Mutating a minibinder against a Bacteroidota receiver domain protein

The surface this binder covers is made of helices and the loops beside them. A strip of leucine, isoleucine and valine side chains runs along it, next to a proline-containing loop, with polar and charged residues around the edges. The target is a response regulator receiver domain-containing protein from Bacteroidota, and the sequence here may be just one domain of it.

Target sequence: MKYKLLLIEDNLIDQLVTSQLLKKNLGLTDINIANNGREGMLWLKNSDINFNELIILLDIRMPEMDGFEFLSEYEKLPESLKHKTRIFMLSSTLDSEDIKRAEDNNYVQSLLSKPLPVNEFKRILFSDN

Starting binder: NLGGLQAERAEYARQLAPVIAKIDAVLDAYLALEDQIDAGDVTDKNLNKFAAEIPKNEALKKEANPIAIPWEKADRKIKKILGLPN

This is the structural model for those sequences.
């Protein structure tokens, strides 16, 4: 199975931490990084990559277009892309309002903390069909 | 101007390297402890060690960010001058 991963994260150190955890635990080295929601949306709209599944790791707190605003634009994308895609939201703090918003969003598979709880992430990825 | 930017980026890289090395060590410890806890080794010792790695990472991130931000700014300017992708 071919996985493609897009990390949408504005902080360079958080990009590093998340990428290194994925590399060290899952051996994932082909990680596409968008520095904000707009770059992430542009990446998705221009994507013609041959893959079976896209994984999006989406930070909540970003300048200009935050994670929930990104999801509003994501909803408008073609179903053929969205059908292949699983979205995990990331947060340094698990605010009850953010938890509720993530749980209420039909595109969000899970809200996870930072640093990424990689074993929980792996269980979700490989236990679901 | 290019030479000045290159020297600036190199200096920030020099300052950042020891902090990045500490972050890498915290991530190794974090992953090893996560595996032990998932395997059922939930002693007070291991739980306390795991709980301590998250604040260590946060402290190192706070130390690194003021260095990483200007490094990235210099790097973007250099790449623009040289016609390289970001």
């Amino acid at each position: 199975m071919k996985y493609k991963l897009l990390l949408i994260e504005d902080n360079l150190i958080d990009q590093l931490v998340t990428s290194q955890l994925l590399k060290k635990n899952l051996g994932l080295t082909d990680i596409n990084i968008a520095n904000n929601g707009r770059e992430g949306m542009l990446w998705l709209k221009n994507s013609d990559i041959n893959f079976n599944e896209l994984i999006i790791l989406l930070d909540i707190r970003m300048p200009e277009m935050d994670g929930f605003e990104f999801l509003s634009e994501y909803e408008k994308l073609p179903e053929s892309l969205k059908h292949k895609t699983r979205i995990f939201m990331l947060s340094s703090t698990l605010d009850s309002e953010d938890i509720k918003r993530a749980e209420d969003n039909n595109y969000v598979q899970s809200l996870l903390s930072k640093p990424l709880p990689v074993n929980e992430f792996k269980r979700i990825l490989f236990s679901d069909n | 101007n290019l030479g000045g930017l290159q020297a600036e980026r190199a200096e920030y890289a020099r300052q950042l390297a020891p902090v990045i090395a500490k972050i890498d060590a915290v991530l190794d410890a974090y992953l090893a402890l996560e595996d032990q806890i998932d395997a059922g080794d939930v002693t007070d010792k291991n739980l306390n060690k795991f709980a301590a790695e998250i604040p260590k990472n946060e402290a190192l991130k706070k130390e690194a960010n003021p260095i990483a931000i200007p490094w990235e700014k210099a790097d973007r300017k250099i790449k623009k001058i040289l016609g390289l992708p970001n």

The binder has 86 residues and meets the target with its first and second helices. All structures and binding outcomes here are computed, with nothing measured. Each candidate is built on and compared with the baseline, meaning the best design so far. Mutations always refer to the binder.

Candidate 1 is D38S+A68V. In helix 1, Asp38 hydrogen bonds to and rests against target Asn119, and forms a salt bridge with target Arg123. In helix 2, Ala68 lies against target Ile13. The model indicates severely impaired binding, so the baseline stays. Ser38 still touches Asn119 but loses the hydrogen bond and salt bridge. Val68 reaches target Leu12 as well as Ile13, while binder Asn65 loses its hydrogen bond to target Asn11. Removing the charge and crowding helix 2 are both plausible causes.

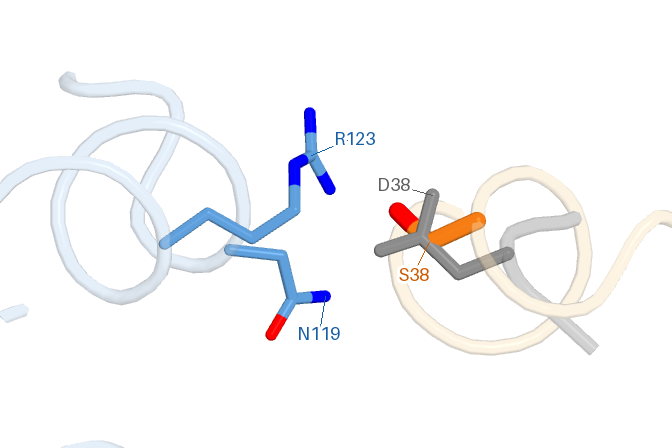
D38S beside target Asn119 and Arg123, with the old side chain gray, the new one orange and target residues blue. Throughout, dashed lines are the polar contacts of just the one model drawn; the text goes by what most predictions agree on, which may be fewer bonds.

Candidate 2 is E34L. Glu34, in helix 1, hydrogen bonds to the backbone of target Val118 and Asn119 and leans on Asn119. The predicted verdict is strongly detrimental. Leu34 only grazes those residues, and binder Leu31 loses contact with Val118. Exposed backbone NH groups need an acceptor, which a carboxylate supplies and leucine cannot, and that probably explains the loss.

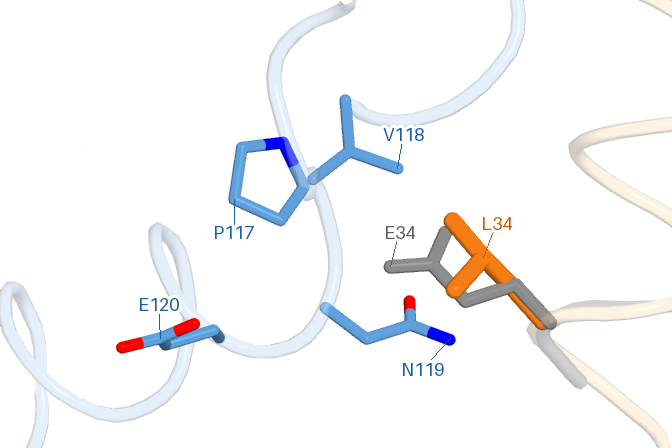
E34L with target Pro117, Val118, Asn119 and Glu120.

Candidate 3 is L27Y+W71F. Leu27, in helix 1, sits against target Val17 and Leu21, while Trp71, in helix 2, covers target Leu12. Relative to the baseline, the pair is predicted to disfavor complex formation heavily. The model cannot place the binder reliably, so there are no new contacts to read. One side chain grows and the other shrinks, and this candidate alone cannot separate their effects.

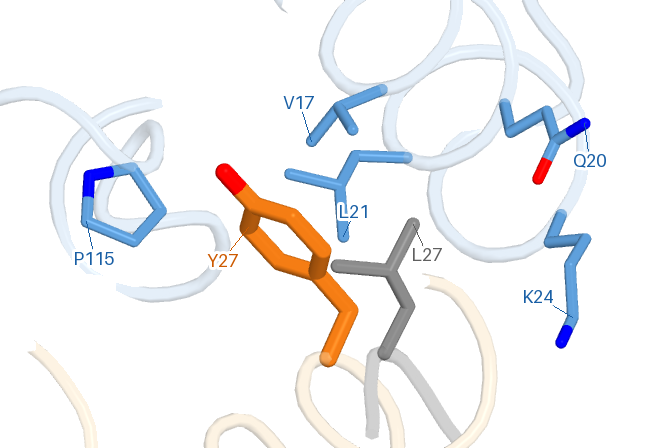
L27Y with target Val17, Gln20, Leu21, Lys24 and Pro115.

Candidate 4 is N46T. Asn46 is in helix 2 and has no lasting contact with the target. The bottom line is improved predicted binding, and N46T enters the baseline. Thr46 makes no steady contact either, so the interface does not explain the gain. An effect on the binder's own conformation is possible, but that is a guess.

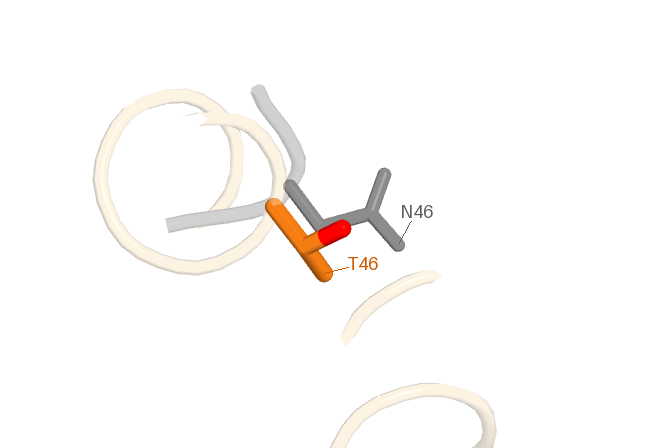
N46T, with no target residue close enough to be drawn.

Candidate 5 is D35S+N65M. Asp35, in helix 1, hydrogen bonds to target Asn119, and Asn65, in helix 2, to target Asn11. With these mutations, computed affinity falls sharply. Ser35 hardly reaches Asn119, while Met65 spreads over target Asn11, Leu12 and Ile13. Its neighbors rearrange, with binder Ala68 moving from Ile13 to Leu12 and binder Trp71 leaving Leu12. The added nonpolar contact apparently fails to repay the lost hydrogen bonds, though either mutation could be responsible.

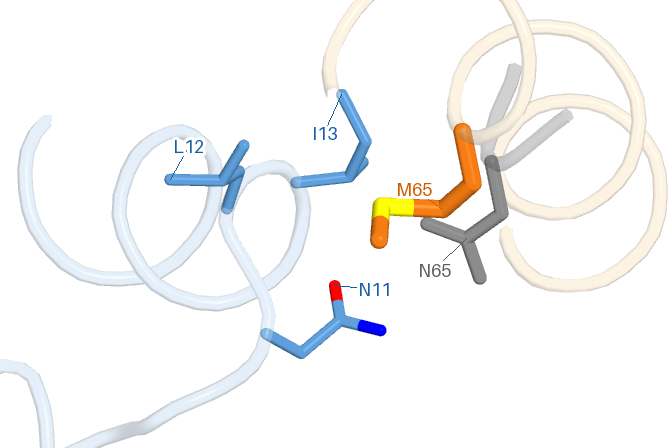
N65M with target Asn11, Leu12 and Ile13.

Candidate 6 is D38E, which lengthens the aspartate that engages target Asn119 and Arg123. The variant is expected to roughly equal the baseline in binding, and it is not kept. Glu38 holds the salt bridge with Arg123 but gives up the contacts with Asn119. This suggests that the negative charge matters more here than the bond to Asn119, which also fits candidate 1.

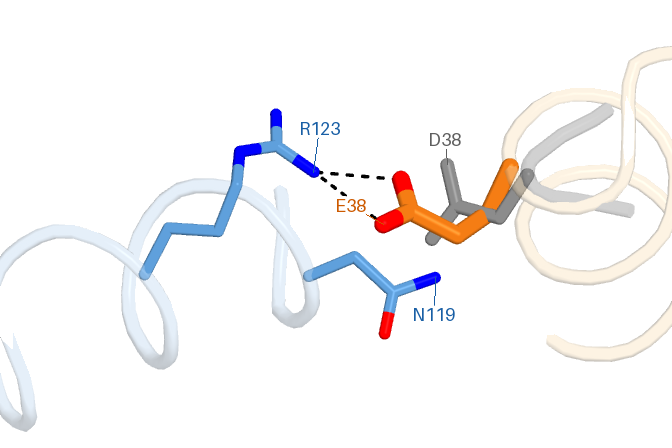
D38E with target Asn119 and Arg123.

Candidate 7 is L27V. In the current baseline, Leu27 lies against target Val17, Leu21 and Lys24. The model reports greatly impaired binding. Val27 touches Val17, Gln20 and Leu21 but no longer Lys24. Binder Ile23 gains contact with target Leu16 and Val17, while binder Ala68 and Trp71 lose target Ile13 and Leu12. The shorter, beta-branched side chain seems to make the binder settle differently, at a cost to helix 2.

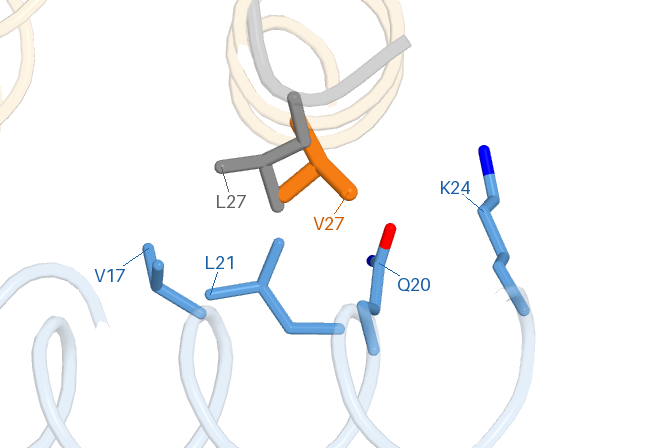
L27V with target Val17, Gln20, Leu21 and Lys24.

Candidate 8 is E34H. Glu34 now rests against target Pro117, Val118 and Asn119, and still hydrogen bonds to the backbone of the latter two. The computed verdict is highly detrimental. His34 touches the same residues and has a backbone hydrogen bond with Asn119, but the bond to Val118 is gone, and binder Asn57 loses target Pro115. Together with E34L, this suggests that filling the space is not enough and that the site favors a carboxylate.

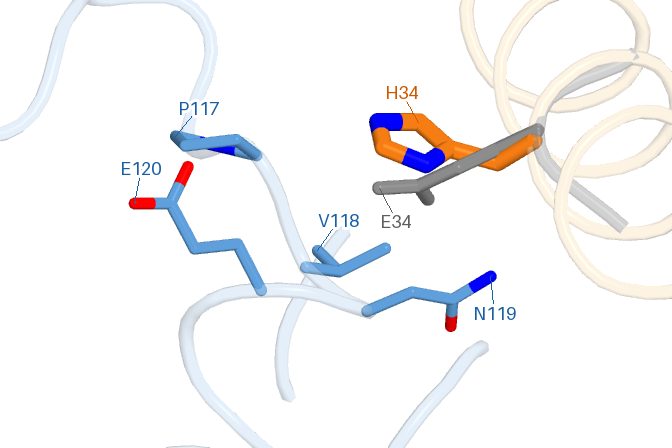
E34H with target Pro117, Val118, Asn119 and Glu120.

Candidate 9 is I20M+D28Q, both in helix 1. Ile20 contacts target Leu16, and Asp28 forms a salt bridge with target Lys24. Against the baseline, the pair is predicted to disfavor the complex strongly. Met20 merely brushes target Ile13, and Gln28 has no stable partner. Binder Asp24 also loses its salt bridge to Lys24, and binder Leu27 and Tyr30 come off target Leu21. Helix 1 appears to slip, but the cause cannot be assigned to either mutation.

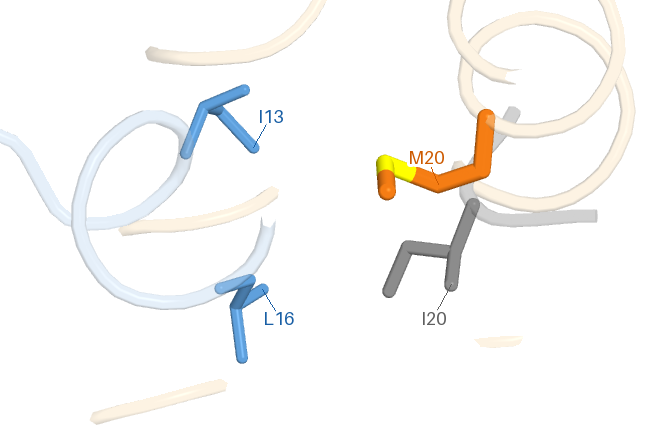
I20M with target Ile13 and Leu16.

Candidate 10 is D24G. Binder Asp24, in helix 1, shares target Lys24 with binder Asp28, each forming a salt bridge to it. The upshot is much poorer predicted binding. Gly24 makes no steady contact, and the rest of the interface is unchanged. The missing salt bridge is the obvious suspect, although glycine also tends to destabilize helices and may do both kinds of damage.

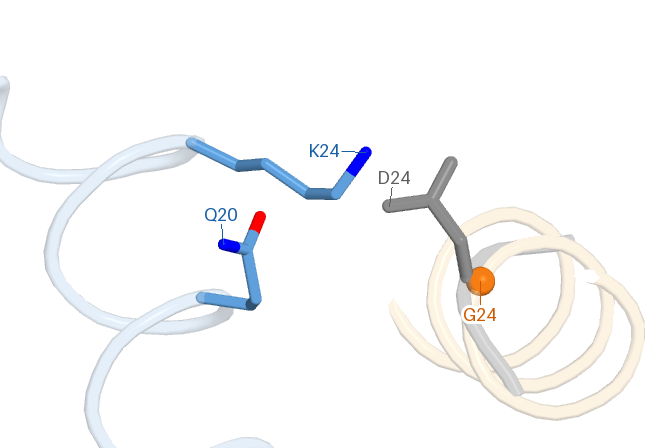
D24G with target Gln20 and Lys24.

Candidate 11 is E34R+D38M. Glu34 binds the backbone of target Val118 and Asn119, and Asp38 engages target Asn119 and Arg123. With this pair, modelled affinity drops steeply. No trustworthy arrangement of the complex emerges. A likely reading is that removing both acids and adding a positive charge suits neither the backbone NH groups nor Arg123, though the share of each mutation is unknown.

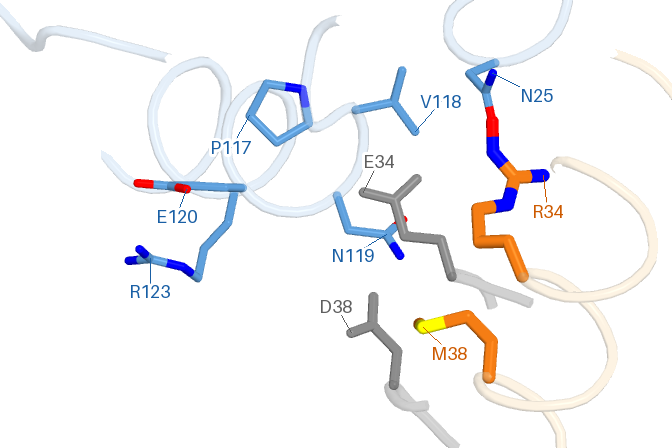
E34R+D38M with target Asn25, Pro117, Val118, Asn119, Glu120 and Arg123.

Candidate 12 is L27E, replacing the leucine that meets target Val17, Leu21 and Lys24. The variant is expected to fall far short of the baseline in binding. The prediction gives no dependable binding geometry. Lys24 might look like a partner for glutamate, but the charge would also sit against Val17 and Leu21, where shedding its water is probably too costly.

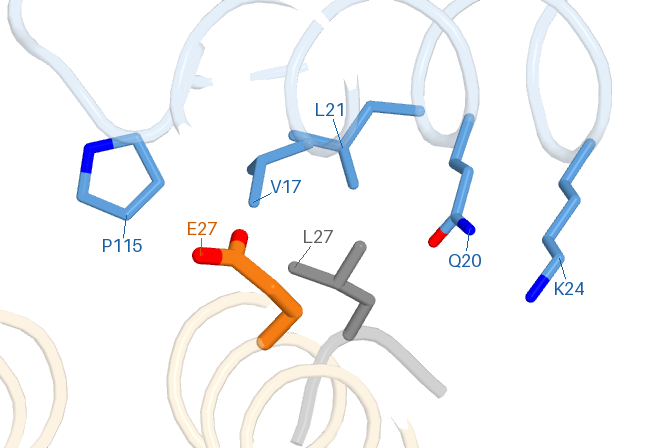
L27E with target Val17, Gln20, Leu21, Lys24 and Pro115.

Candidate 13 is L31Y. Leu31, in helix 1, nestles among target Leu21, Lys24, Asn25 and Val118. The model points to badly impaired binding. It leaves the binder's position uncertain, so any reason has to come from the baseline structure. Leu31 is surrounded by residues from separate parts of the target chain, and a long, rigid ring may not fit between them.

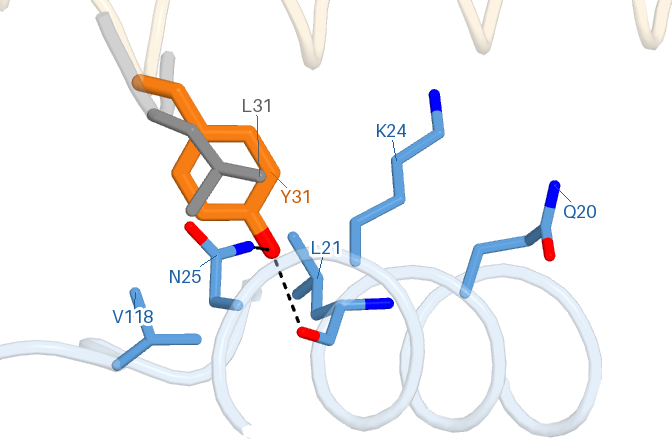
L31Y with target Gln20, Leu21, Lys24, Asn25 and Val118.

Candidate 14 is Y30M. Tyr30, in helix 1, lies against target Leu21, Pro115 and Leu116 and hydrogen bonds to the backbone of Pro115 and Leu116. The prediction comes out strongly detrimental. Met30 keeps only the contact with Pro115, and binder Asn57 loses its own contact with that proline. Tyrosine seems to do two jobs, covering nonpolar surface with its ring and securing the loop with its hydroxyl, and methionine only partly manages the first.

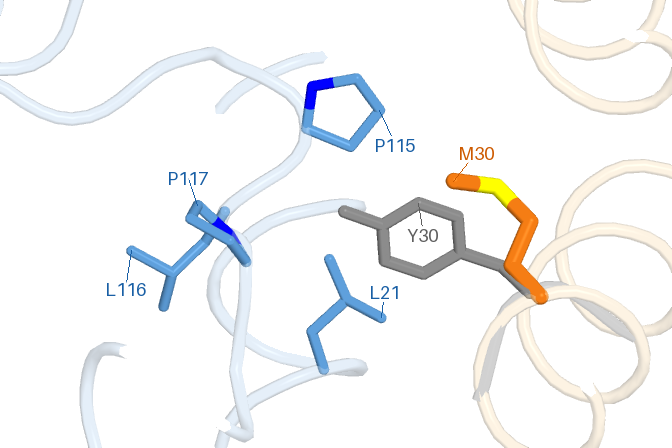
Y30M with target Leu21, Pro115, Leu116 and Pro117.

Candidate 15 is I23M. Ile23, in helix 1, only skims target Ile13 and Val17. Compared with the baseline, the mutation is predicted to disfavor complex formation, though less drastically than the earlier losses. Met23 makes firmer contact with Ile13, and nothing else changes. The contacts do not account for the decline, although holding a flexible methionine in place may cost more than it returns.

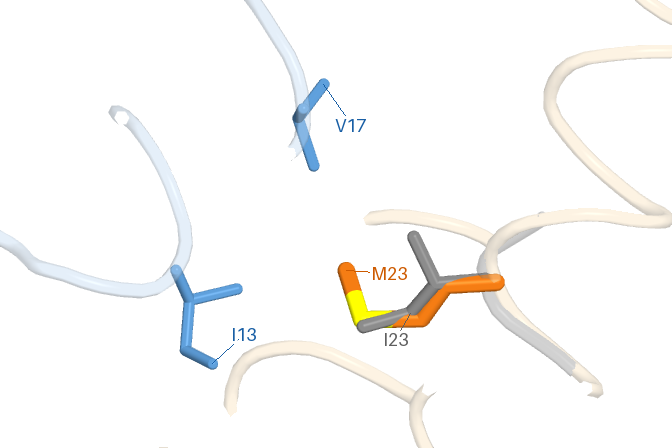
I23M with target Ile13 and Val17.

Candidate 16 is L27Y, this time alone, at the leucine facing target Val17, Leu21 and Lys24. The bottom line is far poorer predicted binding. As in candidate 3, the model finds no convincing placement, so L27Y is enough for that result without W71F. With valine, glutamate and tyrosine all losing, position 27 appears to need both the nonpolar character and the shape of leucine.

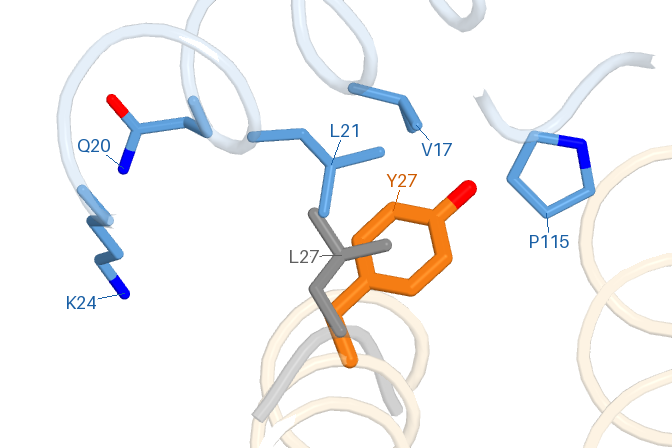
L27Y with target Val17, Gln20, Leu21, Lys24 and Pro115.

Candidate 17 is A64F. Ala64, in helix 2, sits against target Ile13. With phenylalanine there, computed affinity falls a long way. Phe64 reaches target Leu12, Ile13 and Leu16, and binder Ile23 and Glu72 gain contacts too. However, binder Asn65 loses its hydrogen bond to target Asn11, Asn57 leaves target Pro115, and Lys61 fits less closely against target Asp14. The ring probably acts as a wedge that displaces helix 2.

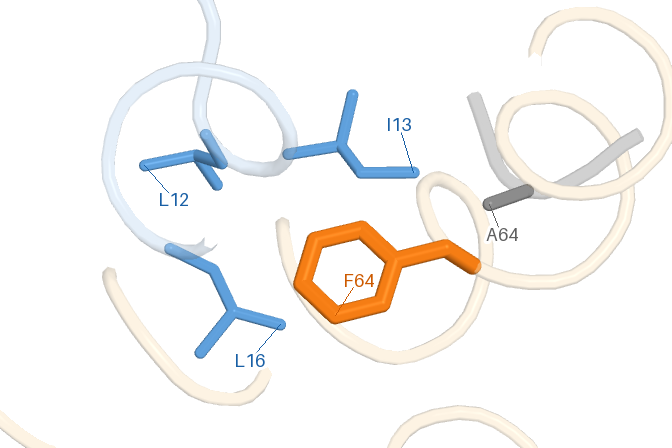
A64F with target Leu12, Ile13 and Leu16.

Candidate 18 is Y12K+N57L. Binder Tyr12, in helix 1, has no steady target contact, and Asn57, in helix 2, touches target Pro115. The variant is expected to surpass the baseline in binding, and both mutations are carried forward. Lys12 stays clear of the target, while Leu57 spans target Val17 and Pro115. Binder Asn65 gains contact with target Ile13, and binder Lys61 loosens against target Asp14 but keeps their salt bridge. Replacing a polar amide with leucine on this nonpolar patch is an appealing explanation, but N57L is not tested alone, so Y12K may contribute.

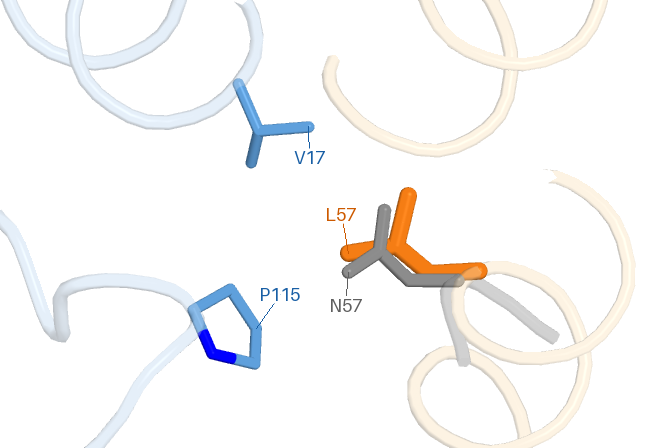
N57L with target Val17 and Pro115.

Candidate 19 is Q36M+E72D. Gln36, in helix 1, has no consistent target partner, and Glu72, in helix 2, just grazes target Leu12. The model shows essentially unaltered binding, so neither mutation is kept. Met36 remains out of contact, while Asp72 settles against Leu12. Both positions look peripheral, and an acid touching a leucine would be expected to add little.

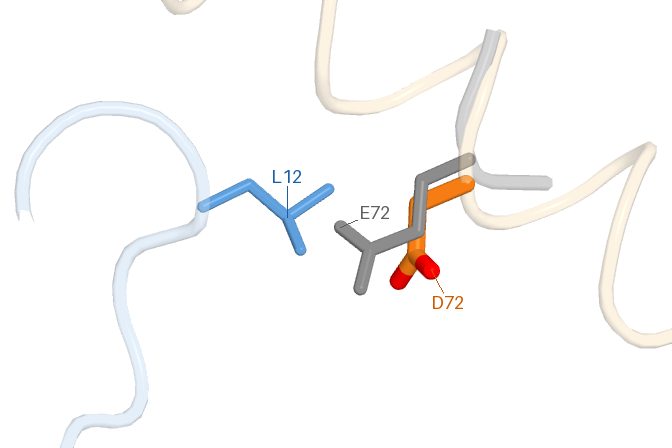
E72D with target Leu12.

The best design overall is candidate 18, which carries Y12K+N46T+N57L. It is predicted to bind much better than the starting binder, and its interface is modelled with confidence.

Final binder: NLGGLQAERAEKARQLAPVIAKIDAVLDAYLALEDQIDAGDVTDKTLNKFAAEIPKLEALKKEANPIAIPWEKADRKIKKILGLPN

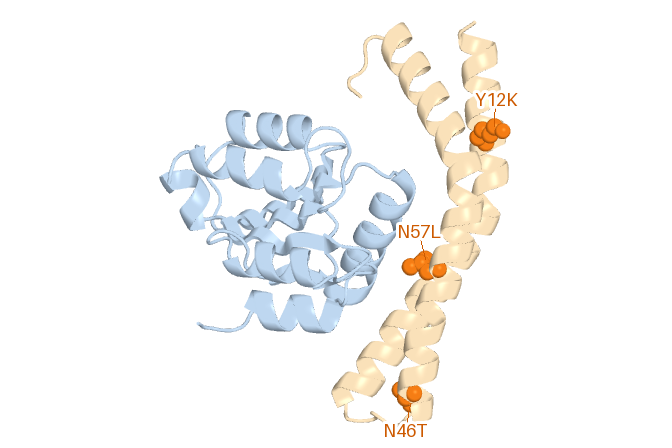
The final complex, with the target pale blue, the binder pale orange and the side chains that differ from the start as orange spheres.

So what does this target want? The predictions favor a closely fitted nonpolar center, with binder Leu27 and Leu31 over the patch around target Leu21. They favor tyrosine at binder position 30, where it both covers that patch and bonds to the backbone of target Pro115 and Leu116. Leucine at position 57 extends the coverage across target Val17 and Pro115, although its benefit is seen only alongside Y12K. Thr46 is also favored, for reasons the contacts do not reveal.

Around that center, the predictions favor acids on helix 1: Glu34 for the backbone of target Val118 and Asn119, Asp24 for target Lys24, and either aspartate or glutamate at position 38 for target Arg123. Binder Asp28, Asp35 and Asn65 make polar contacts that look worth keeping, though each is changed only as part of a pair. On helix 2, a small residue is favored at position 64 against target Ile13, while binder Lys61 pairs with target Asp14.

The changes to avoid, on these predictions, are tyrosine at binder positions 27 and 31, phenylalanine at 64, a shorter or charged side chain at 27, and loss of the hydrogen bonds at 30 and 34. Extra contact is a poor guide by itself, since I23M and A64F both add some and are both predicted to bind less well.